# Designing an antibody against a cupin domain

The target is a bacterial cupin type-2 domain-containing protein, possibly just one domain of it. The site combines a patch of strands with neighbouring loops and the tail of the chain. Every structure and effect here comes from a model and has not been checked by experiment.

Target sequence: MKVLTLADFQQFSSEKMKKNNLFQTPRFFCDIYCFEPGQEQKGHIHGEQDKVYIVLEGEGTFQVGSEKQVLRPGQGTMAPAGDEHGVKNHTQQRLKVLVFVAPNQA

The binder is an antibody Fv, with heavy (HC) and light (LC) chains numbered sequentially.

Starting design: VH: EVHLLESGGNLVQPGGSLRLSCAASGFELVGFTMSWVRQAPGKGLEWVSGVSFRRIPIDYADAVKGRFTITRDNSKNTLYLQMNSLRAEDTAIYYCAKLYYNDTTAWADSWGQGTLVTVSS VL: DIQMTQSPSSLSASVGDRVTITCQASQDNGYDPAWYQQKPGKAPELRIYDDDDLGTGVPSRFSGSGSGTDFTFTISSLQPEDIATYYCQQYRYQRLTFGPGTKVDIK

The two are predicted to dock like this:
């Protein structure tokens, strides 16, 4: 049984947002994305993968398709395959987001 | 421990055929995109083709399209490259590579040692 | 197709020097590069993926940075074992595209 502590997987980079891998199998991967203030993951599309966002700390602006909403800790959303999606830390506080993508590998 | 072992490289004449094999161990091919990457003597790396576990159209480098066929046998955990109508410019070391994706990009996290294909008359 | 250039094509530096290699893509495709080290007679080995992430077991003297079409690979303190050819790589639409390589030597 692989057991991990989330606090050990929350590295940040001053250059851009950081993806911290928790679990990865052929069927999915699970990360924590860490954003310093103003950092973003620009809009992009996965043709055959669904992507789940769950906010762990801070708040950010999330895009799914043509919609944008601010999400806060305990809130989440999903970008279905084919929908453009992105995340911006519009605040002056750090943002941490649990990310789940399935299937792994496009 | 991930390991990739290419075989089947040989000396052949122009117009000939070869089949390369890449035996994988330490992981199952079913969940990963696999690629062939070649390197001509003294030259850089050139992507040849790749295959995903999903049923999507396979793509090839323009230089090999119509002549090379990539296949994957998940039950044998082996990747193949069938090379037909070989030309002198196909002379290269052929590497098998295992790709990982994250949500925005992909990279080759593991490479085999390569197998040498020489096409010479 | 995406085309990649690398600069310089070769360089020589002293042990301990900071070494910088640049890679330029012909288009901004929104994807960050990987960087590989290839020693003579050996297969390429991953050093940096997704612009600035270290591969498993890769020393911290290696780093990556950049955005858009312009990317940088840095060795903060060159060591004798870093003599190799370095390649950048991008991924788009099922294809890997490699830069032409930069040969790094110790002078």

Each candidate is made from, and compared with, the best design so far, called the reference.

## 1. HC N102G

What happens when HC N102G removes a side chain from CDR-H3? Predicted affinity is lower. Asn102 rests against target Lys19, and with glycine the model cannot place the antibody reliably. Lost packing or a floppier loop could be responsible.

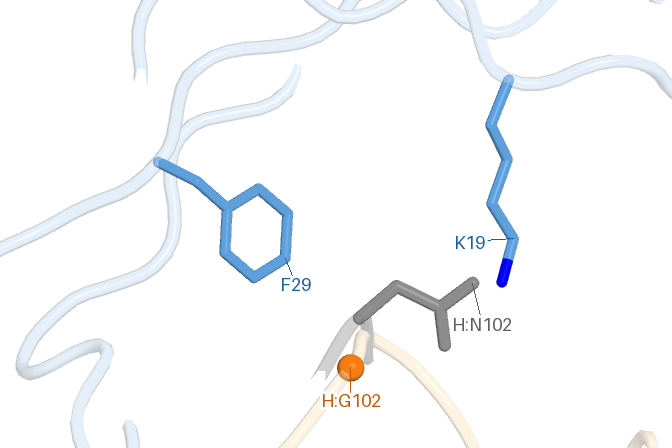
HC N102G near target Lys19 and Phe29, with the old side chain gray, the new orange and the target's residues blue. The close-ups each come from a single predicted structure, whose polar contacts are dashed; the text follows the consensus of the predictions, so the two can differ.

## 2. HC T33I and D103E

How does the antibody take HC T33I together with D103E? This candidate is inferior by the score, and its binding mode is uncertain. HC Thr33 has no lasting contact, but Asp103 forms salt bridges with target Lys19 and Lys51 and hydrogen bonds with Tyr33, Gln41 and His46. Glutamate may be too long for that network, though either mutation could be at fault.

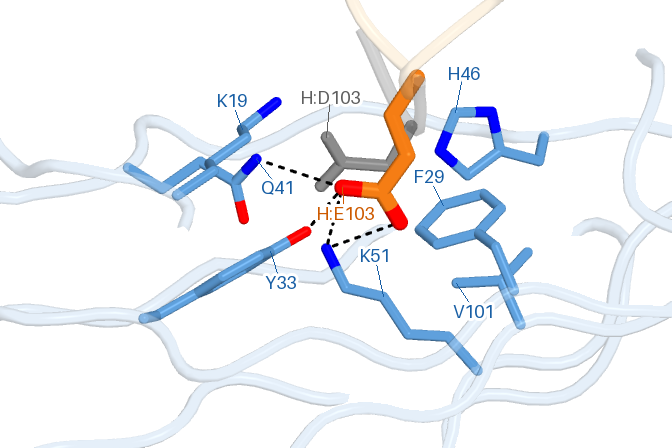
HC D103E among target Lys19, Tyr33, Gln41, His46 and Lys51.

## 3. HC F32M and LC D52W

What about HC F32M with LC D52W? The modelled interaction gets weaker. In the reference, HC Phe32 lies against target Pro26, while LC Asp52 hydrogen-bonds to target Ser13 near the like-charged Glu15. No trustworthy pose emerges to show what the replacements do.

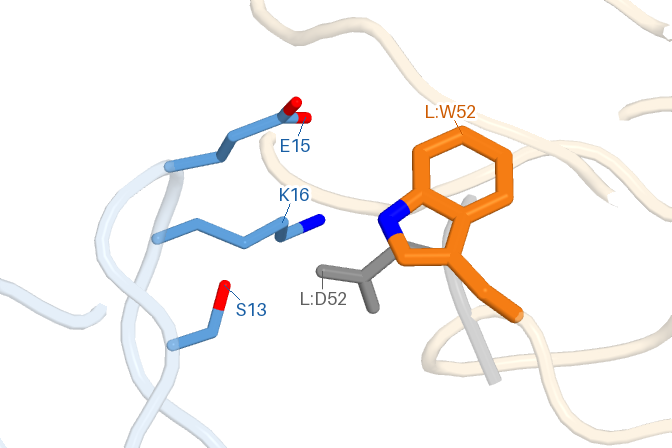
LC D52W near target Ser13, Glu15 and Lys16.

## 4. HC Y100R

Where does HC Y100R, a charge in place of a ring, lead? Predicted affinity is higher, and this becomes the reference. Tyr100 packs against target Gln24, whereas arginine only grazes Asn21 and Gln24, and LC Asp51 stops packing against target Lys16. These contacts do not explain the gain.

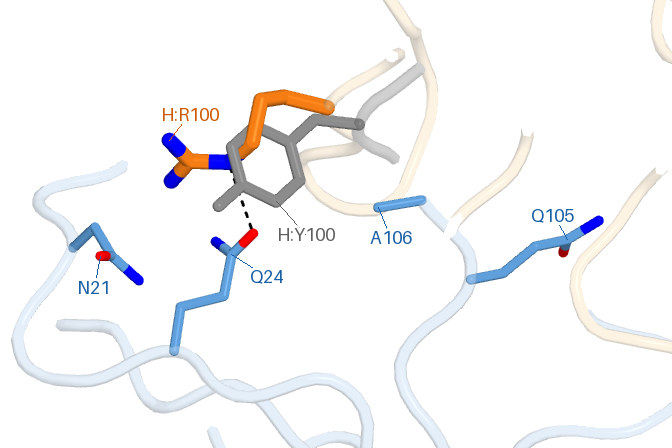
HC Y100R with target Asn21, Gln24, Gln105 and Ala106.

## 5. LC Y31D and D32Y

What if two neighbours trade side chains, through LC Y31D and D32Y? The modelled interaction gets stronger, and both are kept. Position 31 makes no lasting contact either way. Position 32 exchanges a salt bridge with target Lys16 for packing against it, while LC Asp52 gains a bridge to that lysine. The pair may thus serve both lysine's greasy stem and its charged tip.

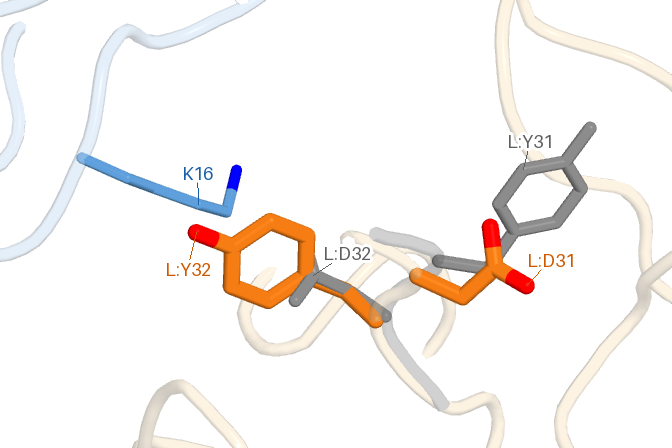
LC D32Y and Y31D with target Lys16.

## 6. HC F32Y and Y101F

Does it matter if HC F32Y adds a hydroxyl while Y101F removes one? Predicted affinity is about the same, so the reference stands. Tyr32 sits more snugly on target Pro26. Phe101 lacks tyrosine's hydrogen bonds to target His46 and Gln49 but still packs against Gln105. LC Asp31 gains a salt bridge to target Lys19, while LC Asp50 and Asp52 lose theirs to Lys16. Gains and losses may cancel.

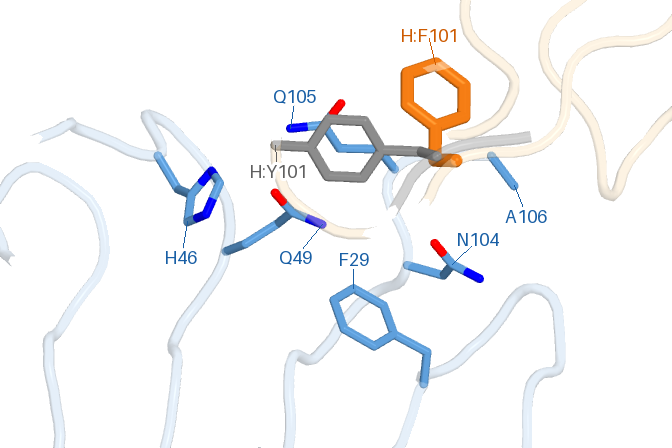
HC Y101F near target Phe29, His46, Gln49, Gln105 and Ala106.

## 7. HC R54S and T104D

What follows from HC R54S with T104D? The candidate is superior by the score and becomes the reference. Ser54 hydrogen-bonds to target Glu48 in place of arginine's salt bridge. Asp104 turns threonine's hydrogen bond with target Lys19 into a salt bridge, adds a hydrogen bond to Gln41 and stays against His44. The pose shifts, bringing HC Ser52 and Phe53 onto Glu48 too. An acid plausibly suits the lysine, but neither mutation is tested alone.

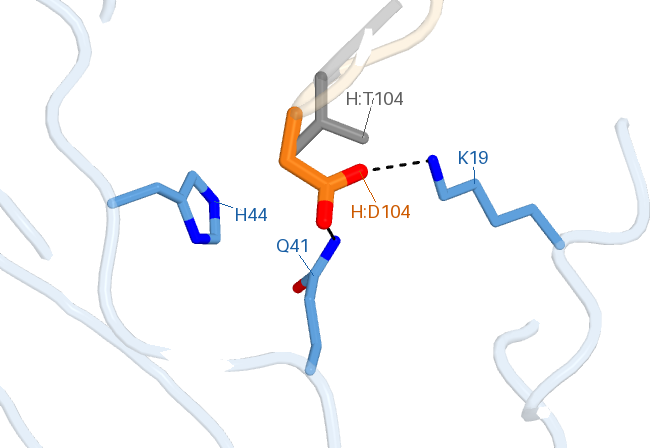
HC T104D with target Lys19, Gln41 and His44.

## 8. HC Y101I and LC N29V

How do two branched side chains fare, from HC Y101I and LC N29V? Predicted affinity is lower. Ile101 still packs against target Gln105 but loses the backbone hydrogen bond to Ala106. LC residue 29 only brushes target Lys42 either way, and LC Gly66 loses its backbone bond to target Glu15. The missing bonds may account for the decline.

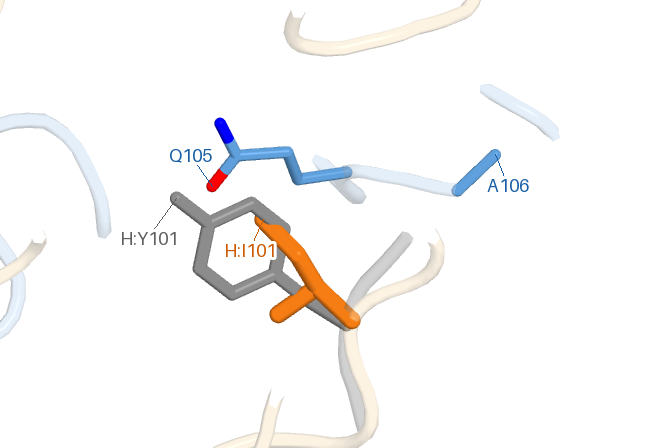
HC Y101I with target Gln105 and Ala106.

## 9. HC A106P

What does HC A106P do to CDR-H3? The modelled interaction gets much weaker, with no dependable pose. This alanine has no lasting target contact, so the effect is probably indirect: proline restricts the backbone and could distort the loop.

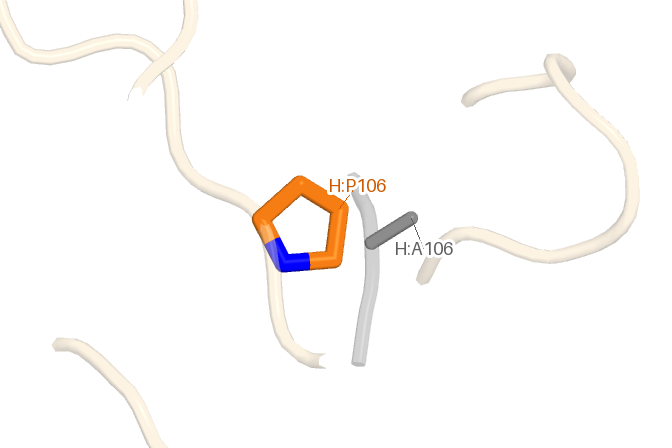
HC A106P, with no target residue close enough to draw.

## 10. LC D28L

And LC D28L, which replaces an acid with a hydrocarbon? By the score, it is far inferior. Asp28 lies against target Lys42, which leucine hardly reaches. LC Tyr32 also loses its hydrogen bond to the backbone of target Met17, and LC Asp50 takes over Asp51's salt bridge to Lys16. A negative charge near Lys42 may help seat the light chain.

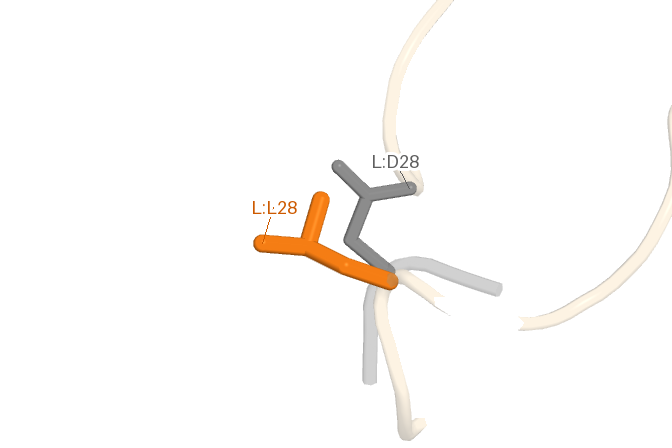
LC D28L, with the old binder laid onto the new pose and no target residue close enough to draw.

## 11. HC Y101L and T105V

What comes of HC Y101L with T105V? The modelled interaction weakens. Leu101 only skims target Gln105 and Ala106, losing tyrosine's packing and backbone bond. Val105, like threonine, scarcely meets target Lys19. With the phenylalanine and isoleucine candidates, this suggests that position 101 prefers a ring, although each carries a second mutation.

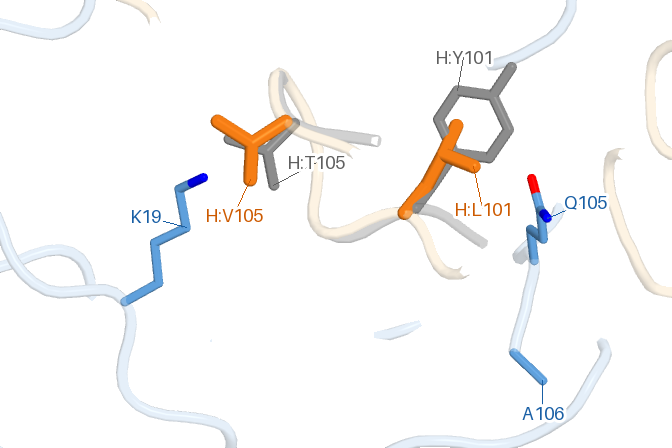
HC Y101L and T105V with target Lys19, Gln105 and Ala106.

## 12. HC T105S

Does HC T105S, the removal of one methyl group, register? It does: predicted affinity is lower. Both residues just graze target Lys19. HC Asn102 gains a hydrogen bond to that lysine, but HC Tyr101 and LC Tyr32 lose theirs to the target backbone, and LC Asp51 loses its salt bridge. Threonine may shape the loop in a way neither serine nor valine matches.

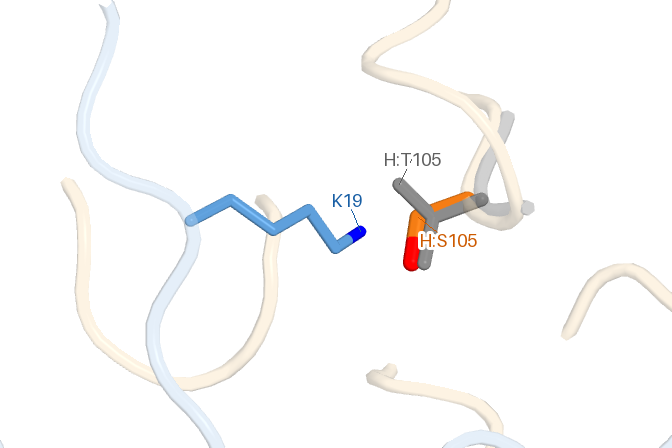
HC T105S near target Lys19.

## 13. HC N102R and LC R92Q

What if one arginine arrives and another leaves, with HC N102R and LC R92Q? The candidate is inferior by the score. HC Arg102 keeps the backbone bond to target Lys19 and adds packing and another hydrogen bond. However, LC Gln92 loses arginine's bond to the backbone of target Gly43, and LC Tyr32 loses its bond to Met17. Those losses may outweigh the gains.

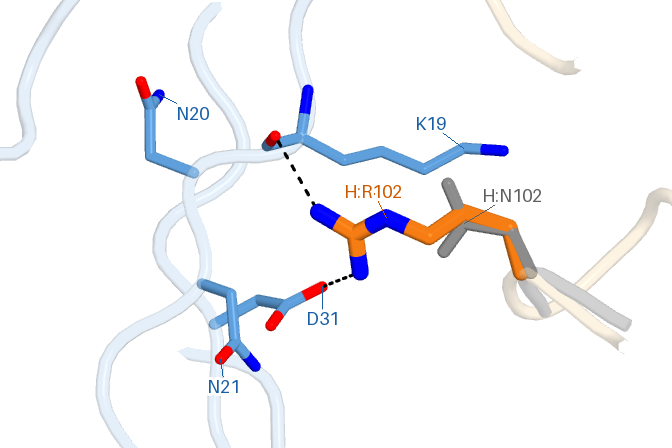
HC N102R near target Lys19, Asn20, Asn21 and Asp31.

## 14. HC F53R

How does CDR-H2 respond to HC F53R? The modelled interaction gets stronger, giving a new reference. Phe53 packs against target Glu48, Pro103 and Gln105. Arginine keeps the Gln105 packing and hydrogen-bonds to the backbone of Asn104. HC Asp103 gains a backbone bond to target Gln105, while HC Thr33 and Tyr101 lose their bonds to the tail. A long hydrogen-bond donor seems to suit this polar stretch.

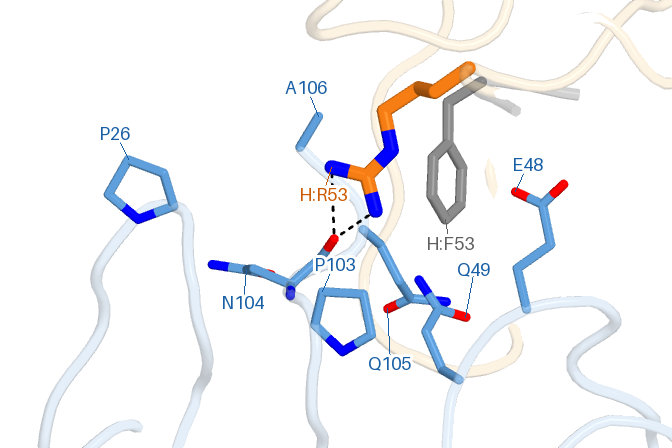
HC F53R near target Glu48, Pro103, Asn104 and Gln105.

## 15. HC R100A

What happens when HC R100A trims the side chain to a methyl? Predicted affinity is far lower. Arg100 by now rests against target Ala106, while alanine makes no lasting contact. The light chain gains salt bridges, but LC Asp28 leaves target Lys42 and LC Tyr32 leaves Met17. Since arginine also outdoes tyrosine, its reach and charge together may help position the antibody.

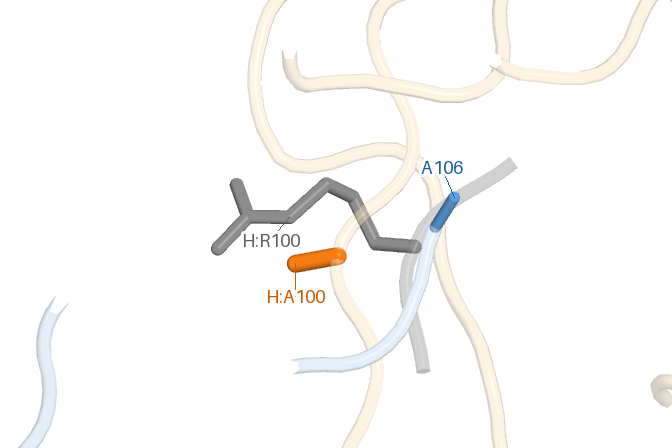
HC R100A with target Ala106.

## The best design

Candidate 14 is the best overall, with a confidently modelled interface and predicted affinity far higher than at the start. It carries HC F53R, R54S, Y100R and T104D, plus LC Y31D and D32Y.

Final design: VH: EVHLLESGGNLVQPGGSLRLSCAASGFELVGFTMSWVRQAPGKGLEWVSGVSRSRIPIDYADAVKGRFTITRDNSKNTLYLQMNSLRAEDTAIYYCAKLRYNDDTAWADSWGQGTLVTVSS VL: DIQMTQSPSSLSASVGDRVTITCQASQDNGDYPAWYQQKPGKAPELRIYDDDDLGTGVPSRFSGSGSGTDFTFTISSLQPEDIATYYCQQYRYQRLTFGPGTKVDIK

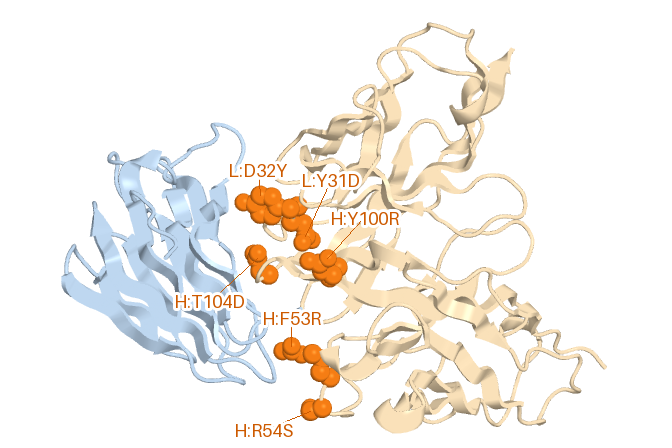
The whole final complex, with the target pale blue, the binder pale orange and side chains that differ from the start as orange spheres.

## What this target wants

The predictions favor an acidic CDR-H3 tip: HC Asp103 for target Lys51, Tyr33, Gln41 and His46, and HC Asp104 for target Lys19 and Gln41. Along the target's tail, they favor arginines at HC 53 and 100 and probably a ring at HC 101. Small hydroxyl side chains at HC 52 and 54 meet target Glu48.

On the light chain, the favored design places Tyr32, Asp51 and Asp52 around target Lys16, Asp28 beside Lys42, Arg92 at the backbone of Gly43, and Tyr93 against Ile45 and Glu84.

The predictions argue most strongly against alanine at HC 100, proline at HC 106 and leucine at LC 28. They also discourage glycine at HC 102 and serine at HC 105, suggesting that loop shape matters even where direct contact is slight.